Substitutions in an antibody Fv directed at a HicA family toxin

The target is a bacterial HicA family toxin from a type II toxin-antitoxin system.

Target sequence: MTEINKLLFRILRGASDNNIPFDGICHLLRKLGFQERVRGSHYIFTKEGAVEILNLQPKEGNAKVYQVKQVCQIILKYHLGDQDE

Starting Fv, with the heavy (H:) and light (L:) chains each numbered sequentially: VH: EVQLVESGAEVKKPGSSVKVSCKASGDGFSRSLTSWVRQAPGQGLEWMGGIIAKSGYINYAQKFQGRVTITADESTSTAYMELSSLRSEDTAVYYCARDLYGLDGSSEDDFAFGVWGQGTTVTVSS VL: QSALTQPASVSGSLGQSVTISCTGSSSDIDDDDDVSWYQQHPGKAPNLMIYDSNRASGVSNRFSGSKSGNTASLTISGLQAEDEADYYCSSNEFILRSVFGGGTKLTVL

All structures and binding effects described here are predicted by computation, and none has been measured in the laboratory.

The first mutant carries H:G56F, replacing a CDR-H2 glycine that only grazes target L76. It is predicted to bind as effectively as the starting Fv, which remains the working design. The phenylalanine also does no more than graze L76, so the added ring probably finds little target surface to bury.

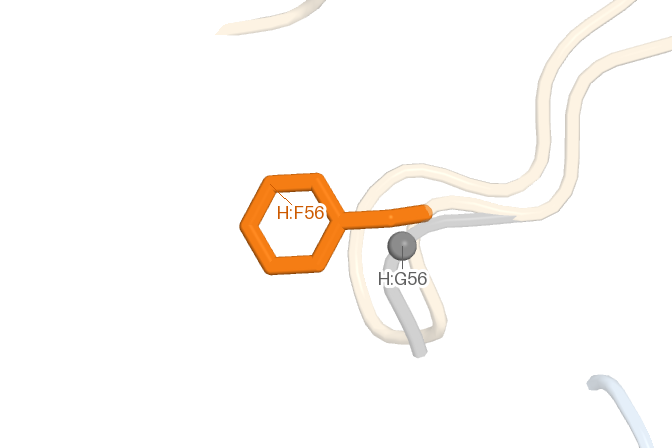
The site of H:G56F, with the old residue in gray and the new one in orange; target residues, blue in the close-ups, are too distant to be drawn here. Throughout, dashed lines are the polar contacts of just the one model drawn; the description keeps to bonds found in a majority of the models.

L:D32G removes the side chain of a CDR-L1 aspartate whose backbone hydrogen-bonds to the backbone of target M1. In this mutant the modelled interaction with the target is preserved, and the working design is unchanged. The glycine keeps only light contact with target M1 and T2, while the backbone of H:E108 gains a hydrogen bond to target R13. The bond to M1 may be dispensable, or the new bond may offset its loss.

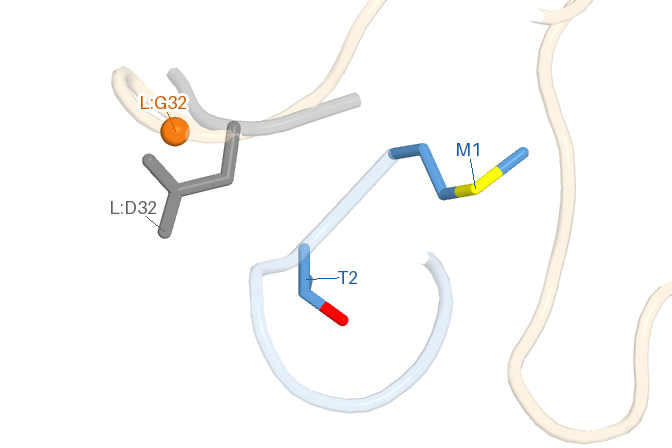
L:D32G beside target M1 and T2.

In the same loop, L:D30S replaces an aspartate that brushes target T2. With the serine installed, the Fv is expected to prove an equivalent binder, and the substitution is not kept. The serine makes no lasting contact with the target, which suggests that neither the charge nor the touch on T2 contributes much.

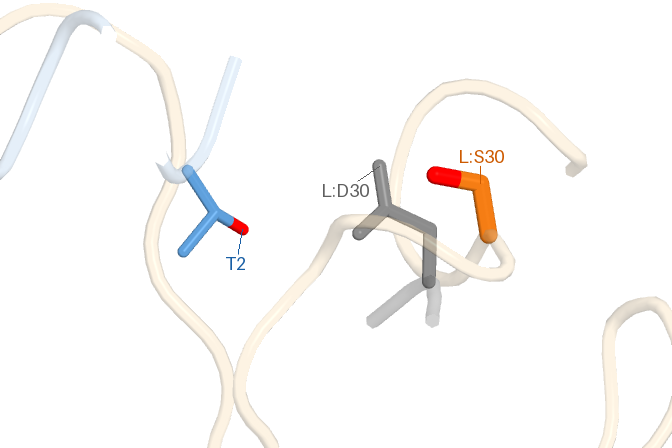
L:D30S beside target T2.

H:I52Q puts a polar amide in place of a CDR-H2 isoleucine that rests against target F9 and L12. If tested, this mutant is predicted to come out far behind the working design, so the isoleucine stays. The complex cannot be modelled reliably, leaving the glutamine's contacts unknown. A plausible inference is that F9 and L12 need a nonpolar partner, since burying an amide against them costs hydrogen bonds to water that their side chains cannot replace.

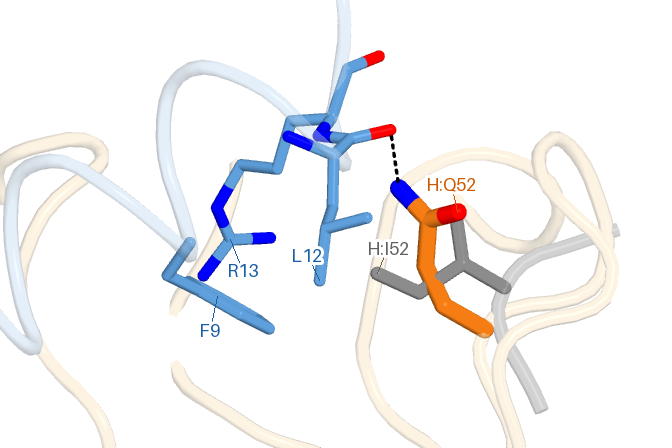
H:I52Q with target F9, L12 and R13.

H:G56S returns to the glycine at the fringe of target L76. The prediction is that it leaves the Fv binding about as tightly, and the glycine is retained. Serine makes the same marginal contact as glycine and phenylalanine, so the position appears indifferent to both size and polarity.

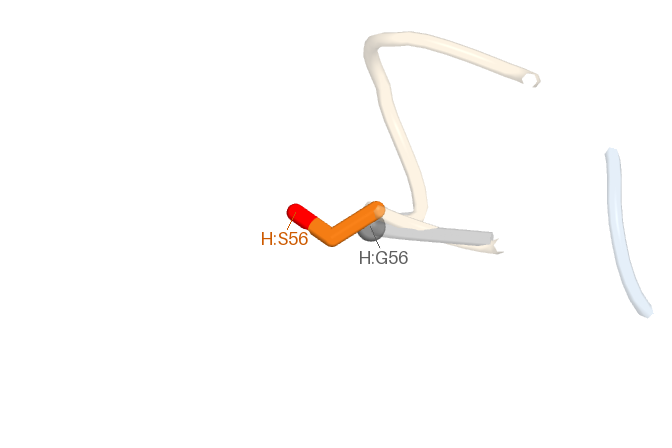
The site of H:G56S, with no target residue near enough to be drawn.

H:S32D/L:D32Y alters both a CDR-H1 serine that lightly touches target R13 and the aspartate whose backbone pairs with target M1. The double mutant is predicted to be a far weaker binder than the working design and is set aside. No dependable model of its complex emerges, so contacts cannot explain the loss. The tolerance of L:D32G argues that losing that aspartate is not enough to cause it, but the bulky tyrosine, the new heavy-chain charge or both could be responsible.

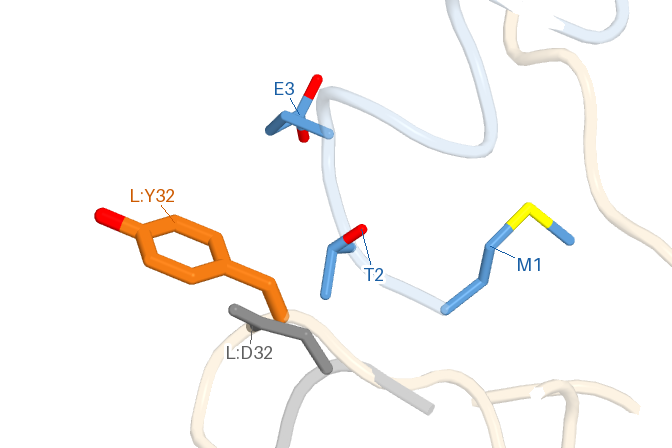
L:D32Y with target M1, T2 and E3.

H:G56I/L:L96K changes the glycine near target L76 together with a CDR-L3 leucine that skims target L12. The computed interaction is preserved in this mutant, and neither substitution is carried forward. The isoleucine still scarcely reaches L76, whereas the lysine lies against target D84. Nearby, L:F94 gains contact with target F9, and the backbone of L:E93 loses its hydrogen bond to target N5. A lysine suits an acidic neighbour, but these gains and losses may be small or may cancel.

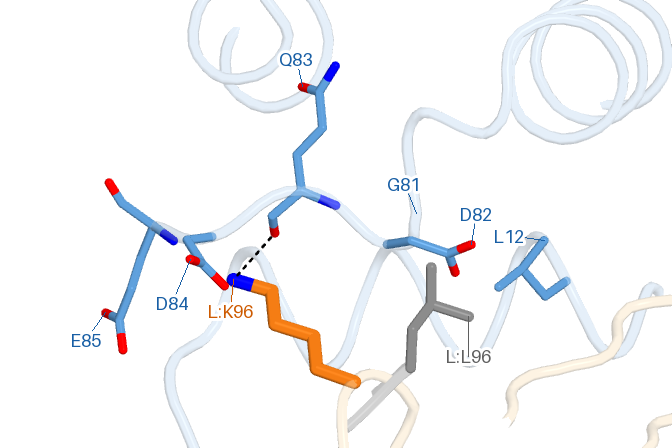
L:L96K with target L12 and the stretch from G81 to E85.

L:D33P replaces a CDR-L1 aspartate in glancing contact with target M1 and T2. With the proline in place, the Fv is expected to be an equivalent binder, and the working design keeps its aspartate. The proline has no persistent target contact, although L:D30 now leans on target T2 and H:Q62 on target E85. The loop seems to accommodate the stiffer backbone without profiting from it.

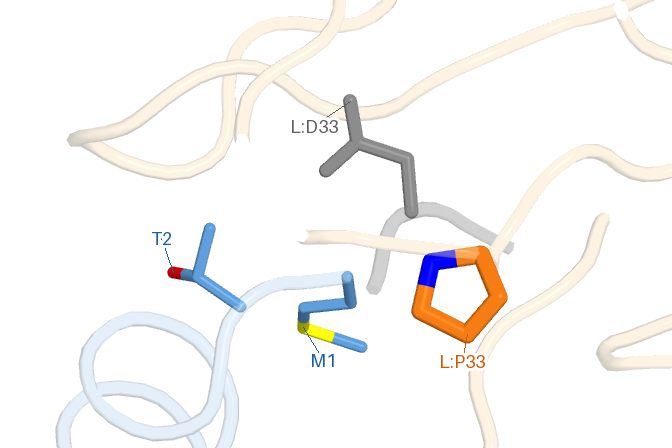
L:D33P beside target M1 and T2.

H:Y101R exchanges a CDR-H3 tyrosine that lies against target R13 for an arginine. In a test, it is expected to fall behind the working design, so the tyrosine is retained. The new side chain still contacts R13 but brings a positive charge close to it, and H:E108 loses both its packing and its salt bridge with target R10. Repulsion probably unsettles the loop, whereas a neutral aromatic ring can cover an arginine without that penalty.

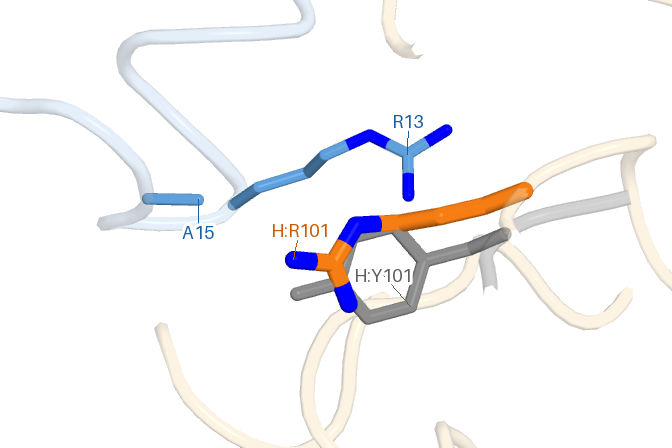
H:Y101R with target R13 and A15.

L:F94G removes a CDR-L3 phenylalanine that only brushes target N5, L8 and Q83. By prediction, it leaves the Fv binding more tightly, and this mutant becomes the working design. The glycine makes no stable target contact; the backbone of H:E108 gains a hydrogen bond to target R13, and that of L:E93 loses its bond to N5. Each of these changes also appears in an earlier neutral mutant, so the contacts do not readily explain the gain. Removing a poorly seated ring, or freeing the backbone, may let the loop settle more comfortably.

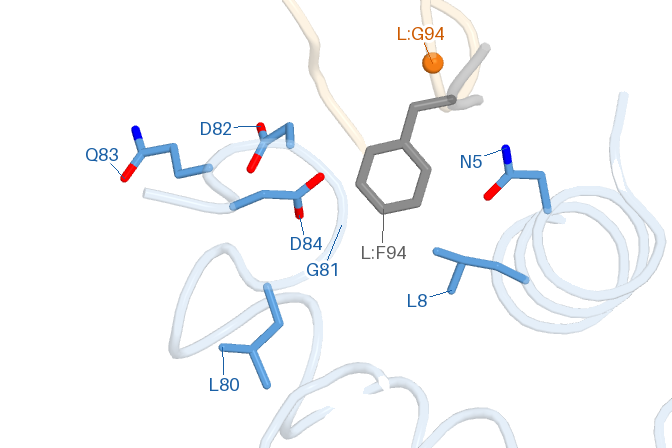
L:F94G with target N5, L8 and the stretch from L80 to D84.

H:L33A shortens a CDR-H1 leucine that meets target F9 in the starting Fv but only grazes target R13 in the working design. In this mutant the modelled interaction is strengthened, and the substitution is carried forward with L:F94G. The alanine itself touches F9 and R13 only lightly. However, H:S55 now presses on target L12, and H:Y57 rests on target G81 and hydrogen-bonds to its backbone, while H:R31 loses contact with target A15. The smaller side chain may give CDR-H2 room to move closer.

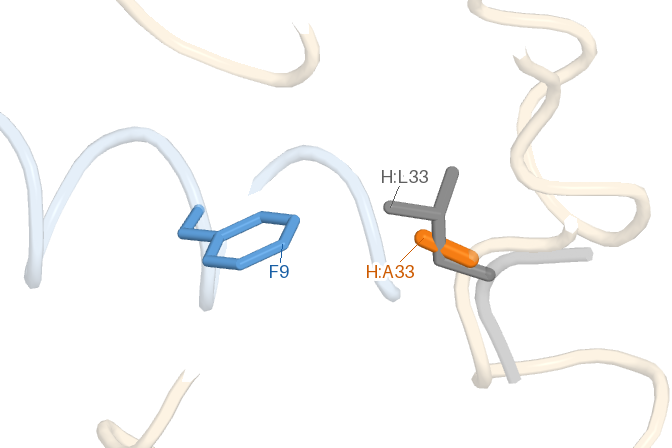
H:L33A beside target F9.

L:D30G removes an aspartate that has no sustained target contact in the working design. If tested, it is predicted to come out level with that design, and it is not adopted. The glycine is equally detached, and L:D33 comes near the like charge of target E85 without evident cost. Together with L:D30S, this suggests that the side chain here matters little.

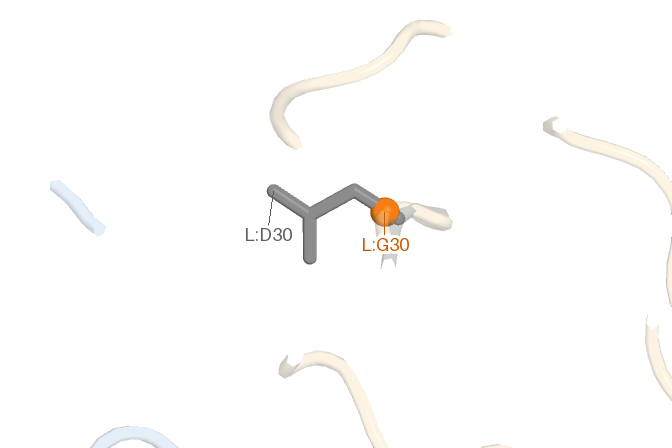
The site of L:D30G, with no target residue near enough to be drawn.

H:S55T/L:N92L changes a CDR-H2 serine, which hydrogen-bonds to the backbone of target L12 and contacts both L12 and L76, along with a CDR-L3 asparagine that has no regular target contact. The pair is predicted to leave the Fv binding more tightly, and both substitutions enter the working design. The threonine keeps the hydrogen bond and sits against target L12 and C72, while the leucine reaches target M1. Elsewhere, L:I95, L:L96 and H:R31 gain contact with target L12, F9 and A15, respectively. Hydrogen bonds are lost from H:R31 to the backbone of target R13 and from H:N59 to target D82. Broader nonpolar packing probably outweighs these losses, although the benefit cannot be assigned to either substitution alone.

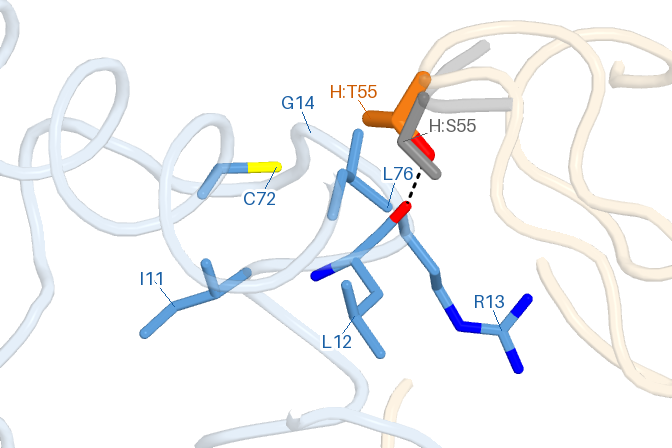
H:S55T with target I11 to G14, C72 and L76.

H:I52Q is next made in this new background, where the isoleucine lies against target F9, L12 and R13. The mutant is predicted to be a far weaker binder than the working design and is discarded. The glutamine hydrogen-bonds to the backbone of L12 but does not reproduce the isoleucine's packing. H:T55 loses its own bond and packing with L12 and gains contact with target L76, and H:R31 no longer rests against R13. The hydrogen bonds of H:R31 and H:N59 return, apparently without compensating. Failure in both backgrounds supports the inference that this site needs hydrophobic bulk more than a polar bond.

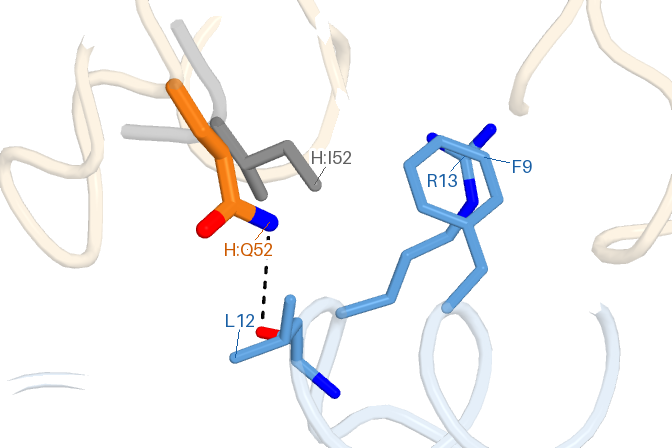
H:I52Q in the updated background, with target F9, L12 and R13.

H:F111M/L:L96E replaces a CDR-H3 phenylalanine and a CDR-L3 leucine that both lie against target F9. In this mutant the computed interaction is greatly weakened, and neither substitution is kept. The methionine contacts F9 and target M1, but the glutamate leaves F9 for target G81. L:I95 loses contact with target L12, H:R31 with target A15, and H:D109 gives up its salt bridge to target R10, although H:R31 and H:E108 gain hydrogen bonds to target R13. A carboxylate beside the hydrophobic patch may displace CDR-L3. Lysine is tolerated there in an earlier double mutant, but it has the opposite charge and replaces a leucine not yet seated on F9. Loss of the aromatic ring could also contribute, and the effects cannot be separated.

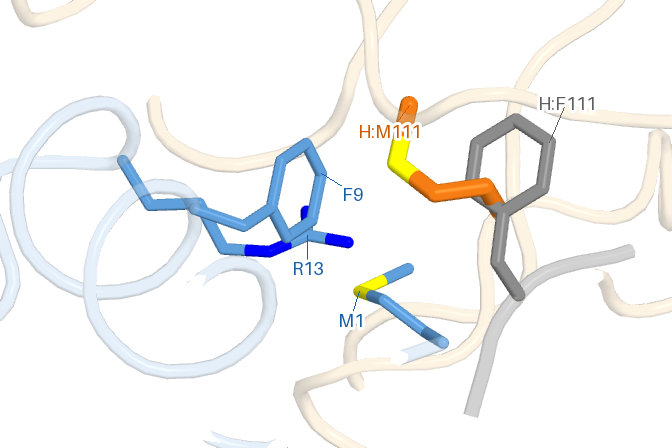
H:F111M with target M1, F9 and R13.

The best design overall is H:L33A/H:S55T/L:N92L/L:F94G, which is predicted to bind far better than the starting Fv and has a confidently modelled interface.

Final sequence: VH: EVQLVESGAEVKKPGSSVKVSCKASGDGFSRSATSWVRQAPGQGLEWMGGIIAKTGYINYAQKFQGRVTITADESTSTAYMELSSLRSEDTAVYYCARDLYGLDGSSEDDFAFGVWGQGTTVTVSS VL: QSALTQPASVSGSLGQSVTISCTGSSSDIDDDDDVSWYQQHPGKAPNLMIYDSNRASGVSNRFSGSKSGNTASLTISGLQAEDEADYYCSSLEGILRSVFGGGTKLTVL

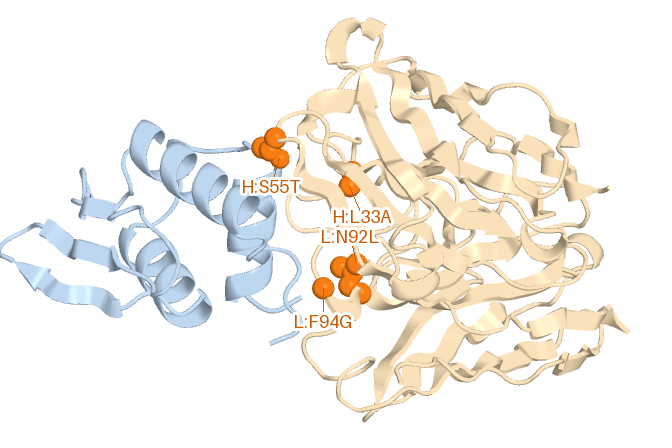
The whole final complex, with the target in pale blue, the Fv in pale orange and the side chains that differ from the start as orange spheres.

Against this target, the predictions favor nonpolar cover for the helical residues F9 and L12. H:I52 is the best-supported part of that cover, joined by H:Y57, H:F111, L:I95 and L:L96. At its edges, the favored combination is threonine at H:55, whose small side chain can both pack and hydrogen-bond to the L12 backbone, and leucine at L:92 against target M1. The target's arginines call for acidic or neutral aromatic partners: H:D99 and H:Y101 at R13, and H:E108 and H:D109 at R10. H:R31 adds hydrogen bonds at target R13 and G14, although its role and those of the acidic residues are inferred from contacts rather than substitutions.

The predictions also favor small residues at H:33 and L:94, where the larger originals appear to hinder the fit, while the substitutions tried at H:56, L:30 and L:33 offer little. They argue against a polar amide at H:52, a positive charge at H:101 beside target R13, and the pairs H:S32D/L:D32Y and H:F111M/L:L96E. Where packing around target F9 and L12 is traded for hydrogen bonds, the predictions favor keeping the packing.